The target was XerD, a site-specific tyrosine recombinase from Mycobacteriaceae. Its site was a largely acidic surface of helices and adjoining loops, and the binder was a nanobody, numbered here sequentially along its chain. All complexes were modeled, and all outcomes were predictions drawn from those models, not measurements.

Target sequence: MTTPSPLRSALDDQVQGYLDHLTIERGVAANTLSSYRRDLRRYAEHLTERGIHDLAEVVESDVSDFLIELRRGDPESGVAGLSAVSAARAVVAVRGLHRFATAEGMTELDAPAA

Starting nanobody: QVQLVESGGGLVQAGGSLRLSCAASGFTSNILVMRWYRQAPGKEREWVAAINWKSGSTYYADSVKGRFTISRDNAKNTVYLQMNSLKPEDTAVYYCNVAIKVSRSSASEYWGQGTQVTVSA

Computed backbone of the complex, before any changes:
Amino acid sequence: MTTPSPLRSALDDQVQGYLDHLTIERGVAANTLSSYRRDLRRYAEHLTERGIHDLAEVVESDVSDFLIELRRGDPESGVAGLSAVSAARAVVAVRGLHRFATAEGMTELDAPAA
Amino acid sequence: QVQLVESGGGLVQAGGSLRLSCAASGFTSNILVMRWYRQAPGKEREWVAAINWKSGSTYYADSVKGRFTISRDNAKNTVYLQMNSLKPEDTAVYYCNVAIKVSRSSASEYWGQGTQVTVSA
């Protein structure tokens, strides 16, 4: 695809906010930013295709499934899996996104009953 | 805490059908998504289908589209997986999973114990 959704979800805003943060506040190099944008677009599509539209709704299985799919690809549609190096970079991007979302109050760590 | 109880697994010949059920109990007031996963011996677990609890929108892995149907009964906090045109490669332990909102900004997930589905050639 594909045609982007006409409505912007909380997830789309959260991803854009992190990319803006990387650009404006962290001064990330252009090719690193380009790679993270691609990886996070893949991640957002993965989540949306499974009915997740807000990072606050993400659970561990959503993230681990994405990582498995990155290496496996989609043989039925002819999409090859990523190399180990490219998958590792996608992991960094996803972890950074979630860390950013927590720091900005968009998500919370699941606090144990202590 | 949340408990998930799967049922409906069994042995069926290729081309046959089974219907799996998963009932959620405990603190279930804020279900976000209920899902089915499967894991065949020696393989990574595989997401199969999901249903968004509020909207009722359904989502399927490509390997099962057109053959499997996920549905729900909100009054019973129960999700179903109707599996038609079963193939030997559908053989796996099928797991129910629920994502529940635990605060405005976070969710937790819970897993059932699984139910075996075996499809003989």

At the start, binder R35 formed a salt bridge with target D62, and framework R45 formed one with target D65. CDR2 lay against target E49 to G51, while CDR3 ran past target E57 to S61 and reached the loop around target E108. Each round edited the parent sequence, the best design up to that point.

Round 1 made S103E and S105G in CDR3. S103 had hydrogen-bonded to target E108, while S105 had packed against target T107 and E108 and shared a backbone hydrogen bond with the latter. Following these edits, the complex was predicted to be more stable, and both were carried forward. The new residues only grazed the target, so the contacts did not explain the gain, and neither edit could be credited alone.

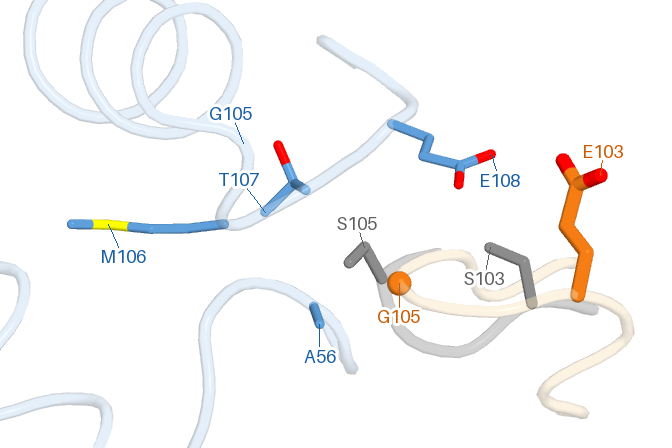
S103E and S105G near target M106, T107 and E108, with old side chains gray, new ones orange and target residues blue. In every panel, a dashed line is a polar contact in that particular model; the discussion ignores those that don't recur across predictions.

Round 2 combined G105R, S108N and E109D in CDR3. G105 and S108 had made only glancing contacts, whereas E109 had packed on target V59 and hydrogen-bonded to target S61 and the backbone of E60 and S61. With these edits, affinity was expected to fall, and the parent stood. The pose shifted, bringing R105 against target L109 and D110, and N108 still grazed target V59. D109 kept the V59 packing but lost the hydrogen bonds, perhaps because aspartate is one carbon shorter.

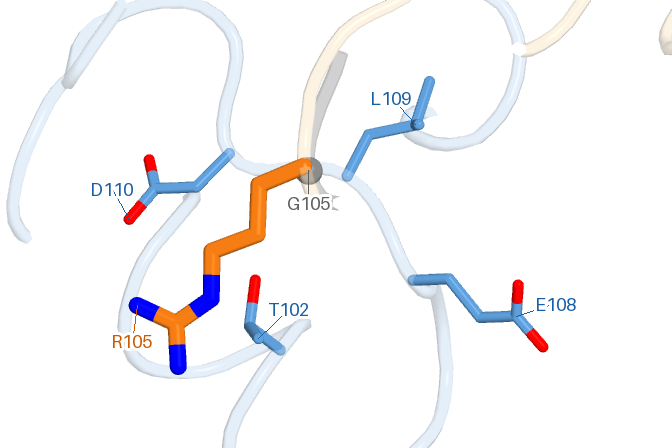
G105R near target E108, L109 and D110, with the old binder laid onto the new pose.

Round 3 made A107S in CDR3, where alanine had packed against target E57. Modeling suggested that the binder lost affinity, so alanine stayed. Serine kept the packing and added a hydrogen bond to the backbone of target A56. That bond may not have repaid the cost of stripping water from a hydroxyl.

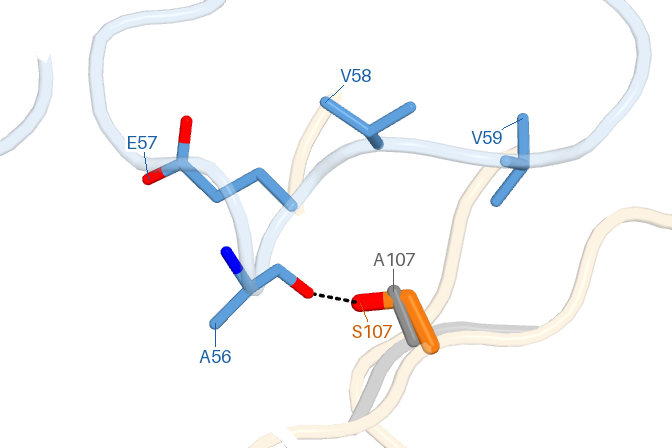
A107S beside target A56, E57, V58 and V59.

Round 4 made R104K at a CDR3 residue that had only brushed target E108. The affinity prediction came back flat, and the parent was kept. Lysine preserved both the charge and the marginal contact. Elsewhere, binder Y59 gained a hydrogen bond to target H53 and binder E109 lost its bond to the target E60 backbone.

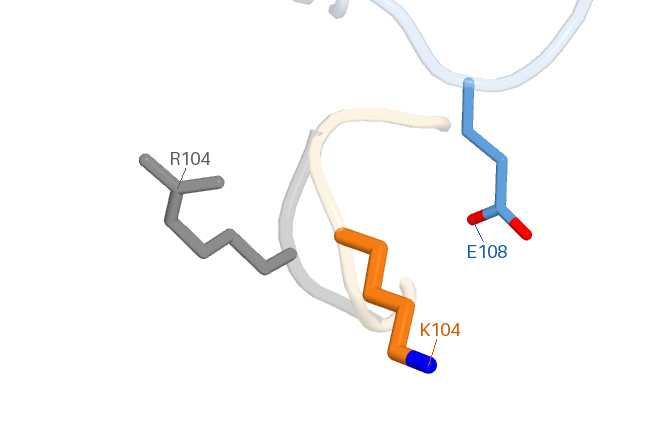
R104K near target E108.

Round 5 combined S106F, A107D and E109Q in CDR3. S106 had grazed target A56, E108 and L109, A107 had rested on target E57, and E109 had held target V59 to S61. Predicted affinity diminished relative to the parent, and the edits were dropped. In an altered pose, F106 and D107 found no lasting contact, and Q109 hydrogen-bonded to target D62 instead. An aspartate near target E57 was plausibly repelled, though its effect was not isolated.

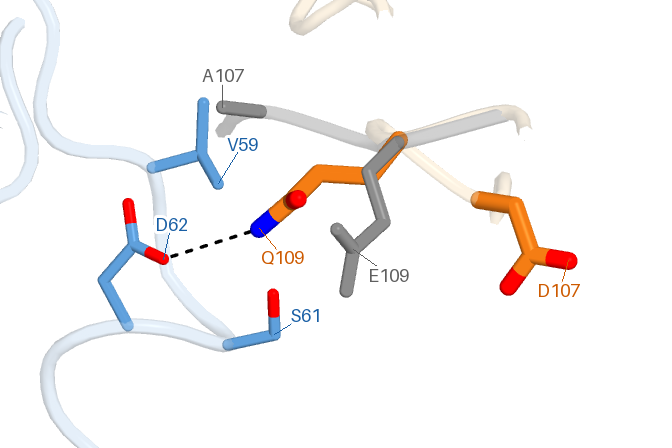
E109Q and A107D near target V59, S61 and D62, with the old binder laid onto the new pose.

Round 6 paired Y59M in CDR2 with N97L in CDR3. Y59 had packed against target E49, R50 and G51, and N97 had lightly touched target S61. This variant was predicted to be a much weaker binder and was discarded. Both replacements kept those contacts, and the bond from binder E109 to the target E60 backbone disappeared. Round 4 had lost that bond without penalty, so the contacts left this drop unexplained.

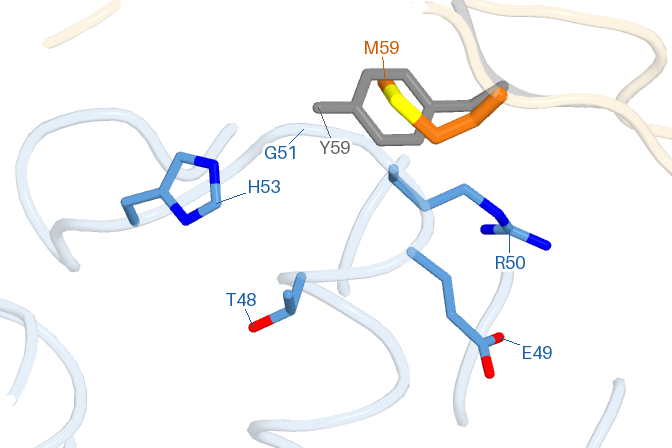
Y59M against target E49, R50 and G51.

Round 7 combined R35Q in CDR1 with A99W and E109Y in CDR3. R35 had supplied the salt bridge to target D62, A99 had grazed target V59, and E109 had bonded to target E60 and S61. Following these edits, the modeled complex was far less stable, and the parent remained. The variant could not be placed reliably on the target. Removing two polar anchors while adding two bulky rings offered several possible causes, which could not be separated.

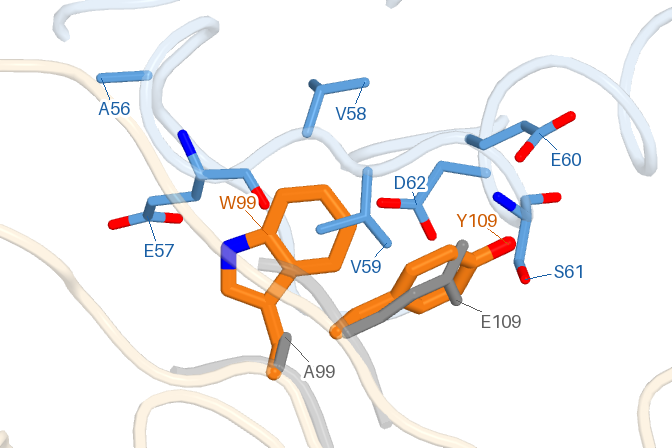
E109Y and A99W near target E57 to D62, with the variant laid onto the earlier design's pose.

Round 8 made A107I, again replacing the CDR3 alanine that lay on target E57. With isoleucine there, affinity was expected to fall sharply, and the edit was rejected. I107 packed on target E57 and V59, but binder L32 lost target E57, binder Y59 lost target E49, and binder E109 lost its bond to the target E60 backbone. The branched side chain probably pushed the surfaces apart. Together with the serine result, this suggested room for little more than a methyl group.

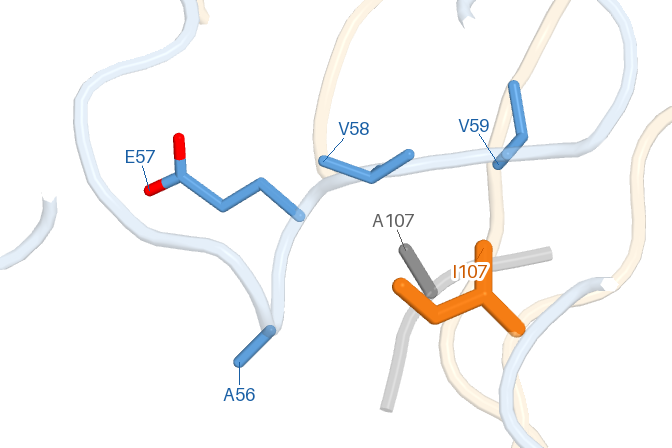
A107I beside target A56, E57, V58 and V59.

Round 9 made G105A in CDR3, where glycine had skimmed target A56 and M106 to E108. Modeling suggested that the binder roughly retained its affinity, and the parent was unchanged. Alanine grazed target E108 and D110, and the bond from binder E109 to the target E60 backbone again lapsed. Glycine's special flexibility did not appear necessary here.

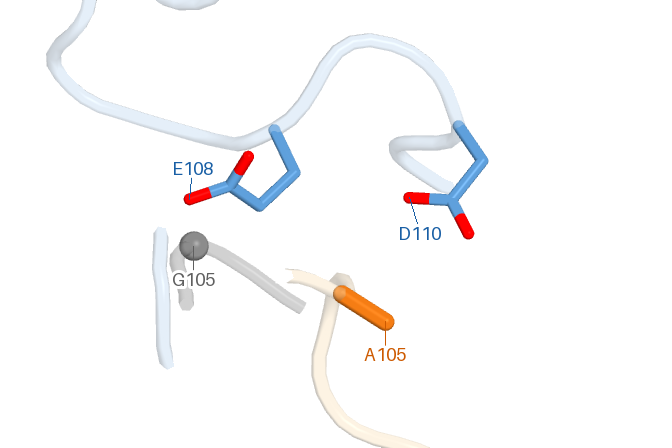
G105A near target E108 and D110, with the old binder laid onto the new pose.

Round 10 paired E103R with E109M in CDR3. E103 had been at the fringe of target E108, while E109 had made its hydrogen bonds around target S61. The affinity prediction came back steeply down, and neither edit was kept. No dependable pose emerged. Methionine could not reproduce the carboxylate's hydrogen bonding, a plausible cause, although the charge reversal at 103 might also have contributed.

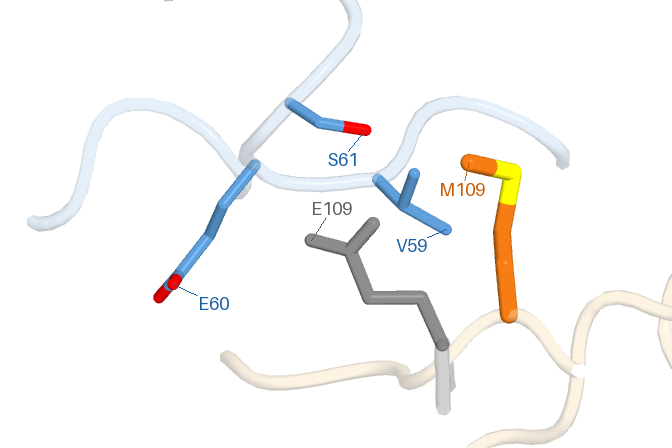
E109M near target V59, E60 and S61.

Round 11 made R104N, replacing the CDR3 arginine that had brushed target E108. Predicted affinity stayed about level with the parent, which was retained. Asparagine made the same faint contact, suggesting that neither length nor positive charge mattered much at this position.

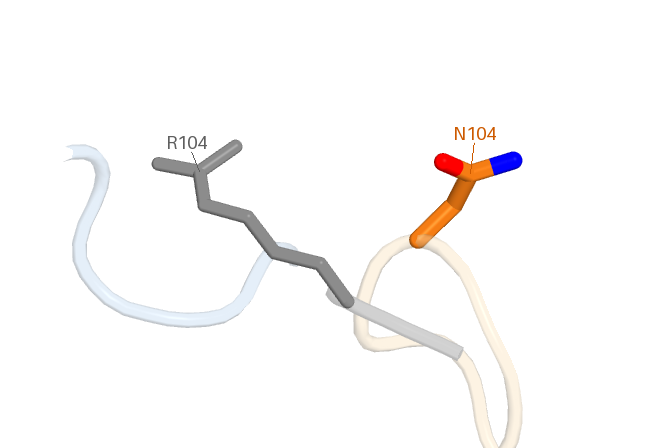
R104N, with the old binder laid onto the new pose and no target residue close enough to be drawn.

Round 12 combined V33Y in CDR1 with N97F and G105T in CDR3. All three old residues had been marginal: V33 near target R50 and I52, N97 near target S61, and G105 near the target E108 loop. The variant was predicted to be a weaker binder and was set aside. Y33 packed on target I52 and E57 and hydrogen-bonded to D62 and the E57 backbone. F97 packed on target V59, and T105 bonded to the target E108 backbone. However, binder Y37 lost its packing on target D65, and binder A107 its packing on target E57. The added bulk may have unsettled the existing fit.

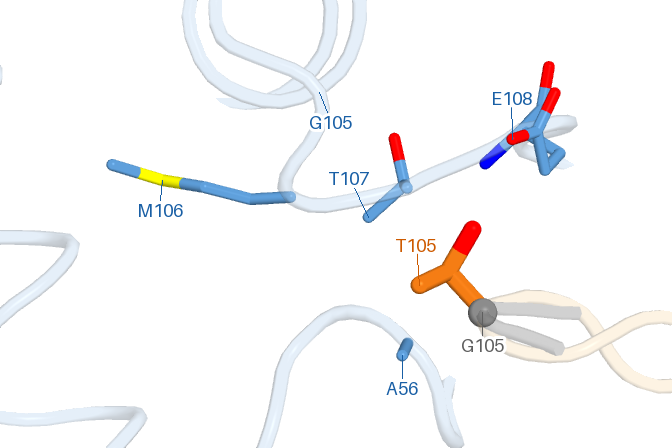
G105T near target M106, T107 and E108.

Round 13 made N52E in CDR2, where asparagine had only skimmed target G51. Following this edit, the complex was predicted to be more stable, and E52 entered the parent sequence. Glutamate packed on target G51 and hydrogen-bonded to target H53. Its extra length probably brought a good acceptor within reach of the histidine, a useful partner on an otherwise largely acidic surface.

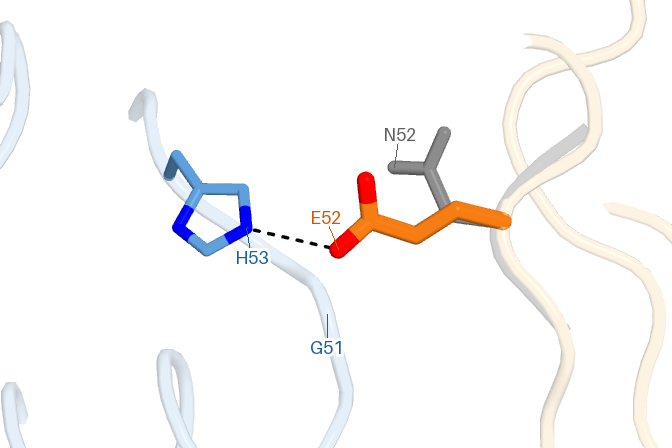
N52E beside target G51 and H53.

Round 14 combined L32I in CDR1, Y59T in CDR2 and S108R in CDR3. L32 had packed on target E57, Y59 had covered target E49 to G51, and S108 had grazed target V59. With these edits, affinity was expected to rise, and all three were carried forward. I32 kept the E57 packing, T59 packed on target E49 and hydrogen-bonded to its backbone, and R108 only brushed target V59 and D110. Binder R35 gained a bond to the target R50 backbone, binder W47 and A50 gained packing on target E49 and R50 respectively, and binder Y37 let go of target D65. The smaller threonine may have let this face settle closer, but no edit was tested alone.

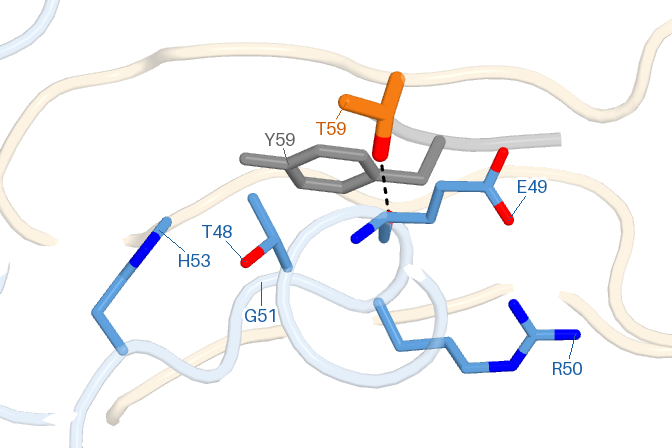
Y59T beside target E49, R50 and G51.

Round 15 made I32N in CDR1, where isoleucine had packed on target E57. Modeling suggested that the binder kept about the same affinity, so isoleucine stayed. Asparagine preserved the packing and added a hydrogen bond to E57, while binder A99 and K101 gained packing on target V59 and E57 respectively. The new bond may simply have replaced one to water.

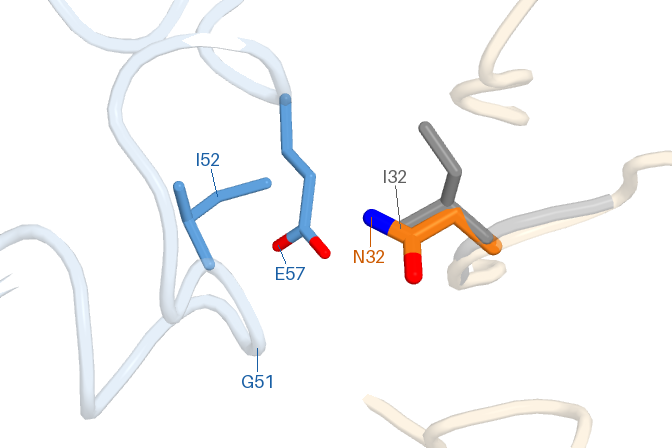
I32N near target G51, I52 and E57.

Round 16 made G105R alone, at the CDR3 glycine that now grazed target E108 and D110. The affinity prediction came back essentially flat, and the parent stood. Arginine packed on target M106 to E108 and made a backbone hydrogen bond with E108, while binder S106 lost its packing on target D110. This looked like an even trade, and suggested that the other edits in round 2 had caused that loss.

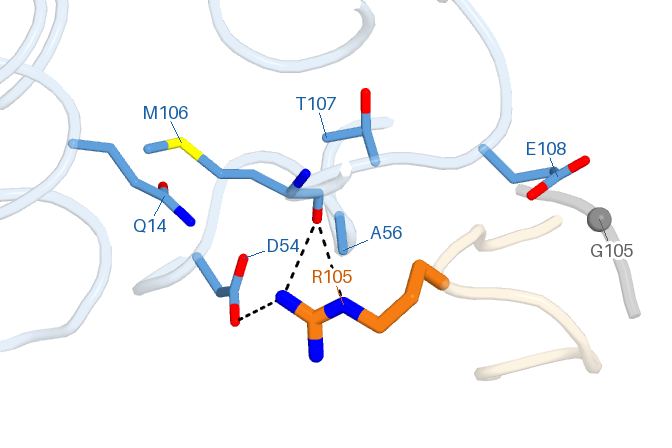
G105R near target M106, T107 and E108, with the old binder laid onto the new pose.

The best design was the round 14 parent, carrying L32I, N52E, Y59T, S103E, S105G and S108R. It was predicted to bind far better than the start, and its interface was modeled with confidence.

Final nanobody: QVQLVESGGGLVQAGGSLRLSCAASGFTSNIIVMRWYRQAPGKEREWVAAIEWKSGSTTYADSVKGRFTISRDNAKNTVYLQMNSLKPEDTAVYYCNVAIKVERGSAREYWGQGTQVTVSA

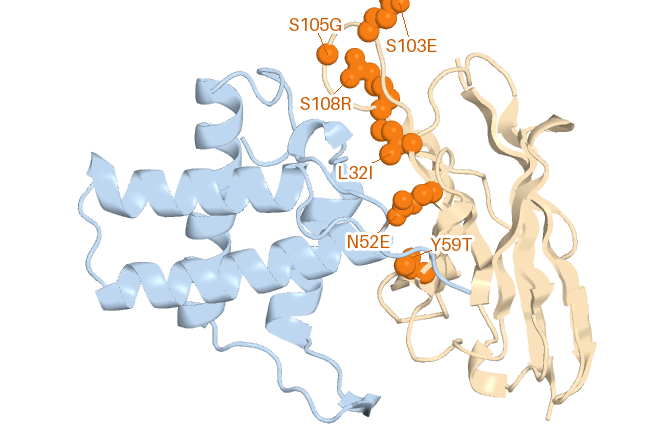
The whole final complex, with the target pale blue, the binder pale orange and side chains that differ from the start as orange spheres.

Overall, the predictions favored a binder with arginines at 35 and 45 facing target D62 and D65, and glutamate at 109 bonding to target S61 and the neighboring backbone. Every variant that replaced E109 fared worse, although each carried other edits. At the target E49 to H53 stretch, the models favored glutamate at binder 52, the only gain traced to a single edit, alongside threonine at 59 and packing from W47 and A50. Against target E57, they favored alanine at binder 107, while 32 accepted isoleucine or asparagine. Binder positions 104 and 105 were tolerant.

The predictions argued against larger or polar side chains at 107 and, less conclusively, against hydrophobic replacements for N97. Extra contacts alone were a poor guide: the models favored keeping the polar anchors and the close fit, then reaching for an available partner such as target H53.